The target is a DUF3305 domain-containing protein from Pseudomonas.

Target sequence: MKKLEFELQPLRVPSDWTITINNLYEIELTPETAHWFSSSVLLGGARQSTGYCFDSRVEPEGDPKGEFVVEFLTIKYDRKGEPIGDSAKTLEIFRTTCKKKYIEKIEQYMREN

Starting nanobody sequence: EVQLVESGGGLVQPGGSLTLSCAASGSSIRTNYMAWYRQAPGKKRELVAGITFYGRTFYMDSVKGRFTISRDNAKNSVYLQMNSLRAEDTAVYYCTAFVRYRGTLRTENYWGQGTLVTVSS

Predicted starting complex, target first:
Amino acid sequence: MKKLEFELQPLRVPSDWTITINNLYEIELTPETAHWFSSSVLLGGARQSTGYCFDSRVEPEGDPKGEFVVEFLTIKYDRKGEPIGDSAKTLEIFRTTCKKKYIEKIEQYMREN
Amino acid sequence: EVQLVESGGGLVQPGGSLTLSCAASGSSIRTNYMAWYRQAPGKKRELVAGITFYGRTFYMDSVKGRFTISRDNAKNSVYLQMNSLRAEDTAVYYCTAFVRYRGTLRTENYWGQGTLVTVSS
């Protein structure tokens, strides 16, 4: 089991958004910290009432010279509230090497949608 | 708390197939990112495949085209179909649920006990 030595990255999350996965810590991507960025998804969230969601990661996985990559998308839910897998539609793919811009872009998306 | 139980491991010949199952209990997994990891003797644990709550899948390069992750939220289960197995796929395979910690945004990983896959002639 990995011992947690860092706090999660603070995020401004509107009340009706759910963070579906959070492996994003309050650290910078460097050669010394790169293994903390090797998850297949670092940060993801969804607003079920509108169908907007996002998933993000570093590409290449765990690469200290990698990019933060965010996919912004919509999904549909059935009458029972289950996600409809074939319904996903990509709205935008955003790439940056700057963690601040990555976070700001995600926060902006959650505010606007 | 979610509890995960893997099954379906065993001894298989190279080129063969296995289906791993992961049954979740204690909580629904319908809103969770799920994954399969593996660990071979003397090696670090590595991500094999992941699946989001809406069904998008991710694979490590060496298993693309051979392995398929899937989920069935109605059965509270996740699967890994492994085809064209190779000796290097020998490992203990673990199901993982990424569960949002109540009252915070923190994700905790829940792990099953693992199921051994041995690919040997």

All structures and binding outcomes here are computed predictions of the interface, and none has been checked by experiment.

## Variant 1: p.Phe53Thr

The edit p.Phe53Thr removes a CDR2 ring that rests against the target's Thr20, Ala46, Ile75 and Pro83 (numbering is sequential along each chain). It is predicted to diminish binding, so the starting design remains the parent sequence. The variant has no reliable placement, probably because threonine is too small to cover this largely nonpolar patch.

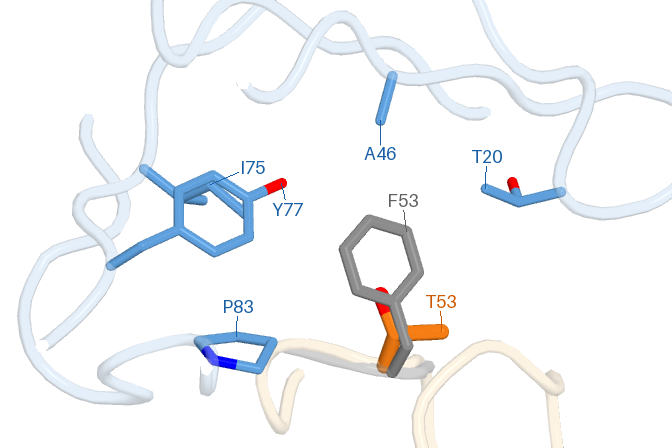
The p.Phe53Thr variant on the parent's pose, with the old side chain gray, the new one orange, and target Thr20, Ala46, Ile75 and Pro83 blue. Only one of the repeated predictions is pictured each time, with dashes for its possible hydrogen bonds; only those that persist from model to model count as bonds in the text.

## Variant 2: p.Thr52Asp

Next door, p.Thr52Asp changes a residue that only grazes target Asp55. The prediction is diminished binding. No dependable pose emerges, though repulsion between neighboring carboxylates is a plausible cause.

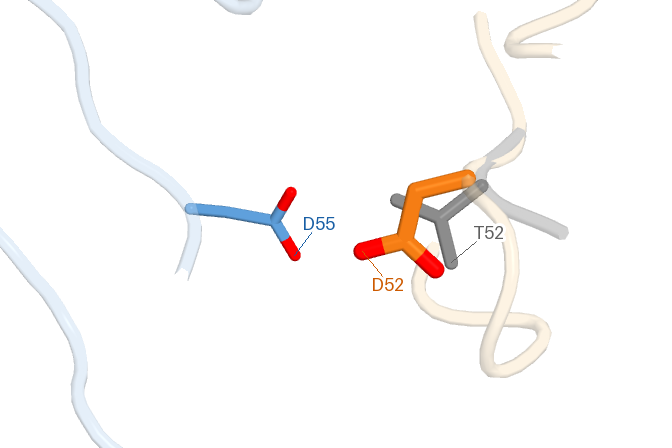
The p.Thr52Asp variant overlaid on the parent's pose, beside target Asp55.

## Variant 3: p.Tyr54Asn

The edit p.Tyr54Asn replaces a CDR2 tyrosine that hydrogen-bonds to target Asp55 and lies against it, Leu73 and Ile75. This is predicted to diminish binding, and the docking becomes uncertain. Asparagine can form hydrogen bonds, but presumably cannot reach the acid while also covering the aliphatic side chains.

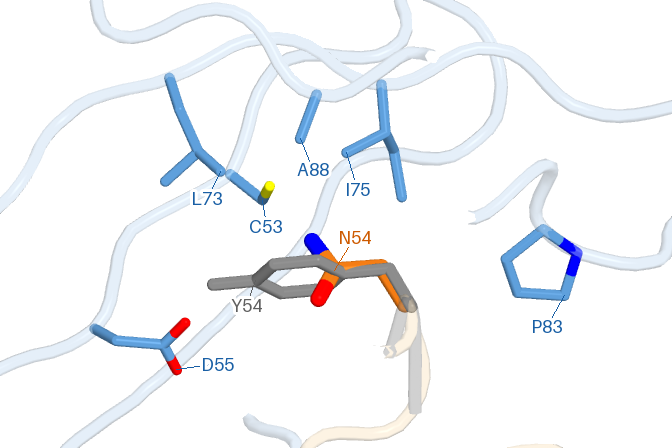
The p.Tyr54Asn variant on the parent's pose, with target Asp55, Leu73 and Ile75.

## Variant 4: p.Phe53Met and p.Arg106Leu

Here p.Phe53Met replaces the ring on target Thr20, Ala46, Ile75 and Pro83, while p.Arg106Leu changes a CDR3 residue touching target Leu8. Together they are predicted to diminish binding, leaving no trustworthy contacts to inspect. Flexible methionine may substitute poorly for a flat ring, but either edit could be responsible.

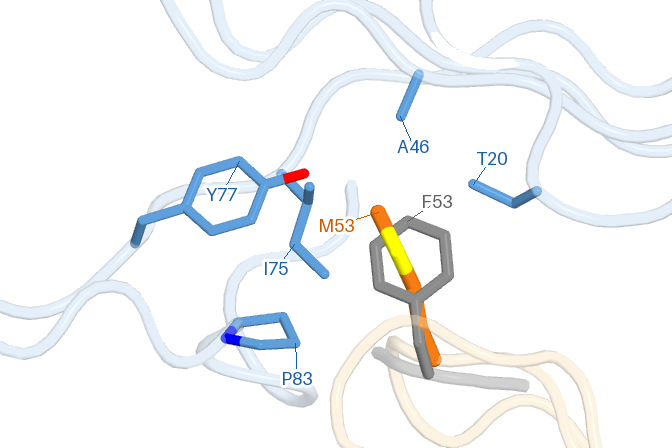
The p.Phe53Met edit among target Thr20, Ala46, Ile75 and Pro83.

## Variant 5: p.Thr52Tyr and p.Arg56Tyr

In CDR2, p.Thr52Tyr enlarges the residue skimming target Asp55, and p.Arg56Tyr replaces an arginine salt-bridged to target Glu71. Binding is expected to diminish, and the complex is poorly defined. Crowding at position 52 and lost charge at 56 are both possible reasons.

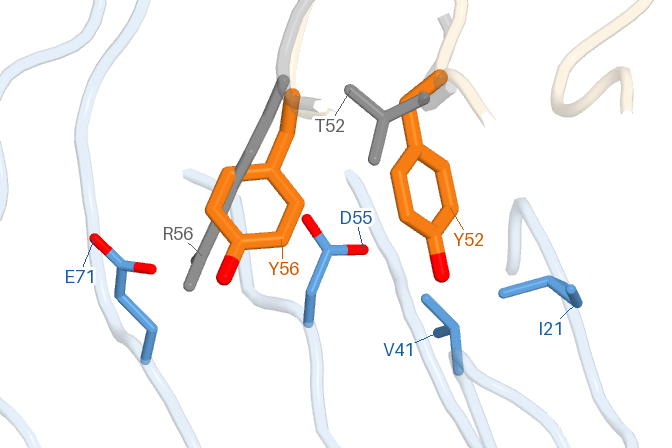
The p.Thr52Tyr and p.Arg56Tyr edits on the parent's pose, with target Ile21, Val41, Asp55 and Glu71.

## Variant 6: p.Arg100Pro

In CDR3, p.Arg100Pro replaces an arginine that leans on target Ile19. It is predicted to boost binding greatly, and this variant becomes the parent sequence.

Pro100 sits against target Thr18. Binder Thr107 shifts onto target Ile21, giving up its packing and backbone hydrogen bond with target Asn22, while binder Asp61 approaches the like-charged target Glu61. These mixed changes do not explain so large a gain. Proline restricts the backbone, so it may hold the loop in a shape that suits the target strand.

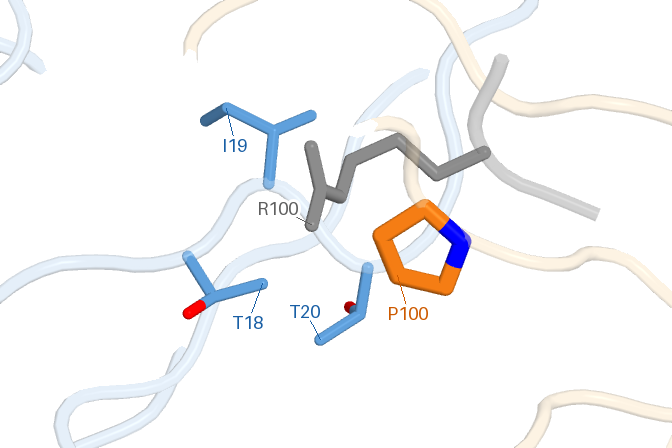
The p.Arg100Pro edit beside target Thr18, Ile19 and Thr20.

## Variant 7: p.Phe53Ile

With p.Phe53Ile, a branched aliphatic residue replaces the ring covering target Thr20, Ala46, Ile75 and Pro83. Predicted binding diminishes relative to the new parent sequence. Of those partners Ile53 keeps only Pro83, although binder Tyr33 gains a hydrogen bond to target Ser40. The patch seems to need the ring's breadth as well as its hydrophobicity.

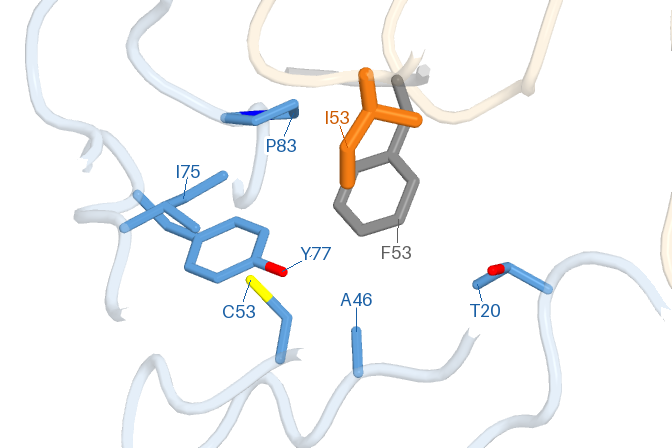
The p.Phe53Ile edit with target Thr20, Ala46, Ile75 and Pro83.

## Variant 8: p.Arg56Asn and p.Phe58Glu

The edit p.Arg56Asn removes the arginine that pairs with target Glu71 and now also hydrogen-bonds to Thr90. Alongside it, p.Phe58Glu replaces a CDR2 ring lying on target Val41 and Arg57. The pair is predicted to diminish binding sharply, with no convincing pose. Lost packing and a more negative loop near target Asp55 and Glu71 may both contribute.

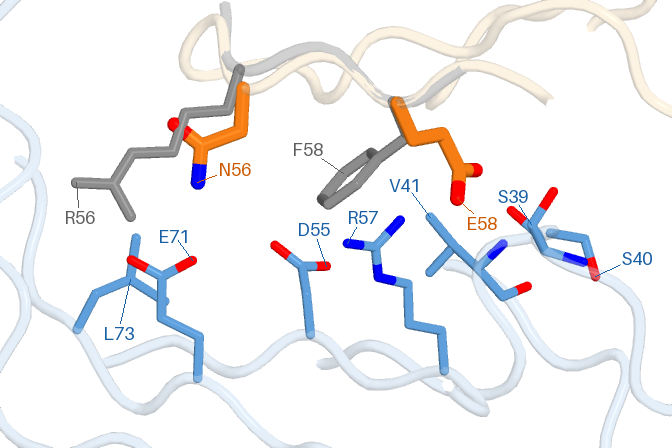
The p.Arg56Asn and p.Phe58Glu edits on the parent's pose, with target Val41, Asp55, Arg57 and Glu71.

## Variant 9: p.Arg56Lys

The edit p.Arg56Lys keeps the positive charge of the residue contacting target Glu71 and Thr90. It is predicted to boost binding and joins Pro100 in the parent sequence. Lys56 gives up Thr90, but lies against target Asp55 and forms salt bridges with both Asp55 and Glu71. Its compact ammonium group may fit between these acids better than arginine's broad guanidinium.

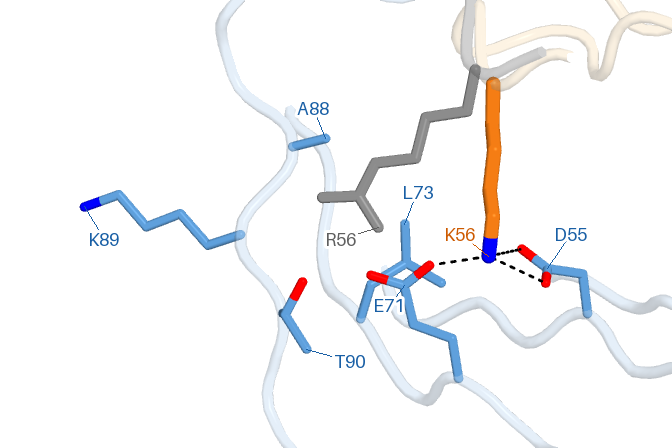
The p.Arg56Lys edit with target Asp55, Glu71 and Thr90.

## Variant 10: p.Tyr54Arg

Here p.Tyr54Arg replaces the tyrosine that hydrogen-bonds to target Asp55 and now covers Cys53, Leu73 and Ile75. Modelled binding diminishes greatly, and the binder cannot be placed with confidence. Arginine could in principle pair with the acid, but probably matches the nonpolar surface poorly.

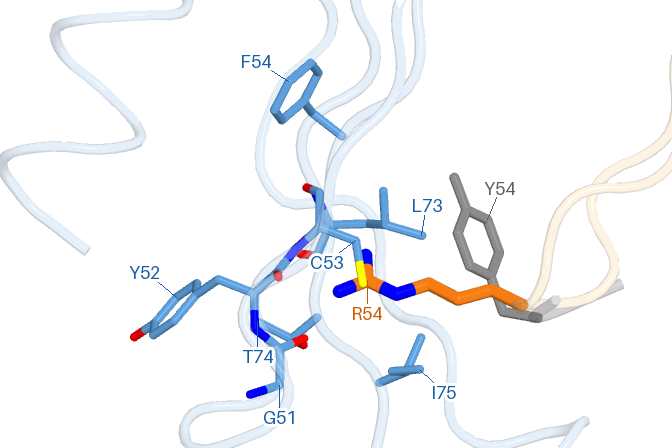
The p.Tyr54Arg variant on the parent's pose, near target Cys53, Leu73 and Ile75.

## Variant 11: p.Tyr33Ile

In CDR1, p.Tyr33Ile changes the residue spanning target Ile21 and Val41. This is predicted to diminish binding markedly. The new contacts are uncertain, but isoleucine may simply be too short to bridge that gap.

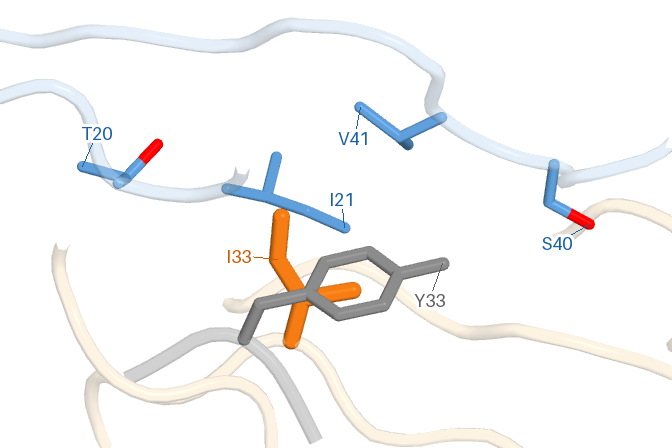
The p.Tyr33Ile edit with target Ile21, Ser40 and Val41.

## Variant 12: p.Phe58Asn

The edit p.Phe58Asn removes a ring that currently touches target Ser40, Val41, Asp55 and Arg57. Binding is expected to diminish steeply. Asn58 still meets Ser40 and Val41 but loses Asp55 and Arg57, suggesting that a large side chain is needed to reach from the target loop across to the strand.

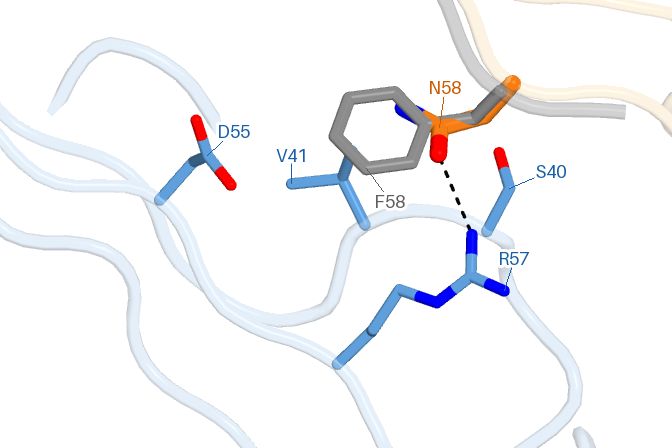
The p.Phe58Asn edit with target Ser40, Val41, Asp55 and Arg57.

## Variant 13: p.Arg30Ser and p.Phe53Glu

In CDR1, p.Arg30Ser shortens a residue that salt-bridges to target Glu82 and hydrogen-bonds to the backbone of target Gly81. With it, p.Phe53Glu replaces the ring on target Thr20, Ala46, Ile75, Tyr77 and Pro83. The combination is predicted to diminish binding severely and yields no reliable pose. Burying a carboxylate in that patch is a likely cost, although this variant does not separate the edits.

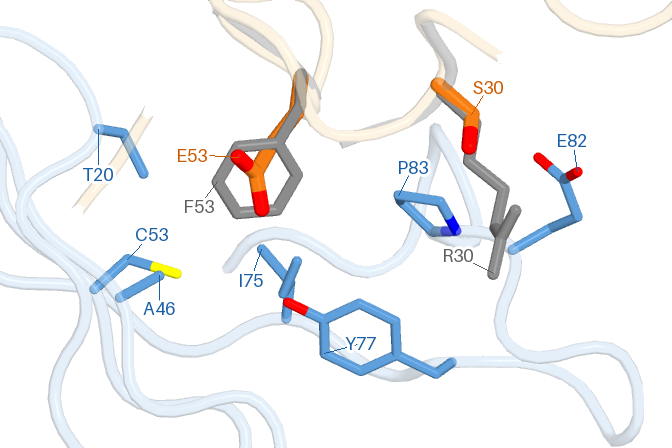
The p.Arg30Ser and p.Phe53Glu edits on the parent's pose, with target Ala46, Ile75, Glu82 and Pro83.

## Variant 14: p.Tyr54Asp

The edit p.Tyr54Asp puts an acid where tyrosine contacts target Cys53, Asp55, Leu73 and Ile75. Predicted binding diminishes greatly, and the binder's position is unresolved. Aspartate probably forfeits the nonpolar packing while also repelling Asp55.

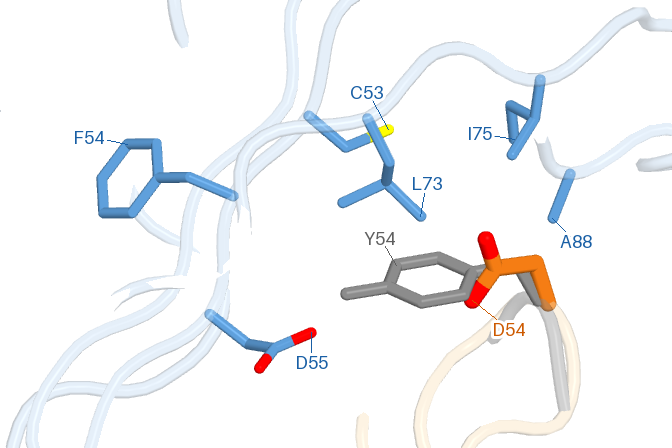
The p.Tyr54Asp variant on the parent's pose, with target Cys53, Asp55, Leu73 and Ile75.

## Variant 15: p.Arg30Ser and p.Phe98Val

Here p.Arg30Ser removes the arginine engaging target Gly81 and Glu82, while p.Phe98Val trims a CDR3 residue resting on target Ile21. The pair is predicted to boost binding, and both edits enter the parent sequence.

Ser30 hydrogen-bonds to Glu82, Val98 still touches Ile21, and binder Thr31 now meets target Pro83. Binder Phe53 and Tyr54 lose contact with target Tyr77 and Cys53, respectively. Smaller side chains may let the loops settle more comfortably, but neither edit can be credited alone. Ser30 being tolerated here does point toward Glu53 as the problem in variant 13.

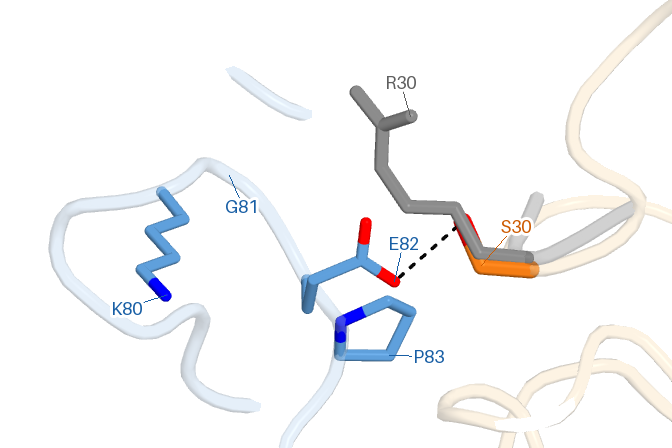
The p.Arg30Ser edit beside target Gly81, Glu82 and Pro83.

## Variant 16: p.Tyr54Arg

The edit p.Tyr54Arg recurs in the updated parent sequence, where the tyrosine hydrogen-bonds to target Asp55 and covers Leu73 and Ile75. It is again predicted to diminish binding greatly, without a credible pose. Taken with the asparagine and aspartate variants, this suggests that the site favors a ring with a polar tip.

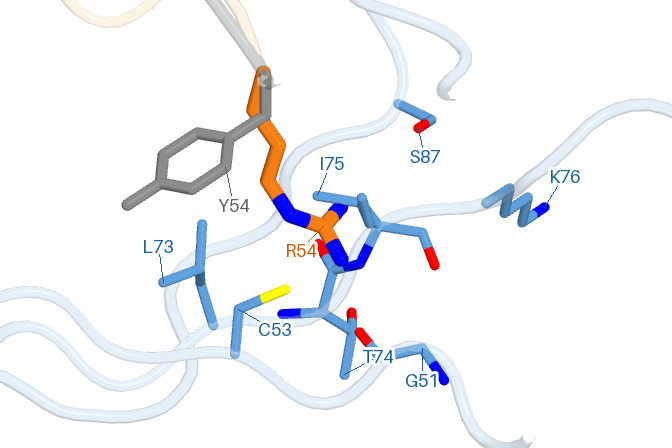
The p.Tyr54Arg variant on the updated parent's pose, near target Cys53, Leu73 and Ile75.

## The best design and what the target favors

Variant 15 ranks highest, carrying p.Arg30Ser, p.Arg56Lys, p.Phe98Val and p.Arg100Pro. Its interface is confidently modelled, and its predicted binding is far better than that of the start.

Final sequence: EVQLVESGGGLVQPGGSLTLSCAASGSSISTNYMAWYRQAPGKKRELVAGITFYGKTFYMDSVKGRFTISRDNAKNSVYLQMNSLRAEDTAVYYCTAVVPYRGTLRTENYWGQGTLVTVSS

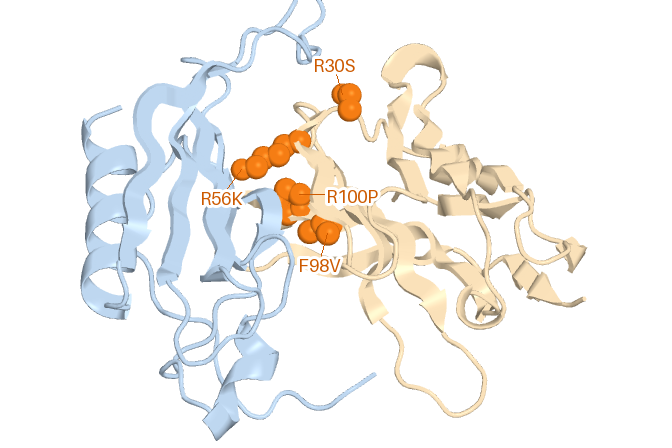
The final complex, with the target pale blue, the binder pale orange, and side chains that differ from the start as orange spheres.

The predictions favor an aromatic core on the binder: Tyr33 over target Ile21 and Val41, Phe53 on target Ala46, Cys53, Ile75 and Pro83, and Phe58 across target Ser40, Val41 and Arg57. Tyr54 completes it, covering target Leu73 and Ile75 while hydrogen-bonding to Asp55. Beside this core, lysine is preferred at binder position 56, where it pairs with target Asp55 and Glu71.

In CDR3, the predictions favor proline at 100, with Leu105 and Thr107 making hydrogen bonds to target Asn22. The smaller Ser30 and Val98 are favored as a pair. The models argue against replacing the core rings with aliphatic, small polar or charged side chains, and against placing acids near target Asp55.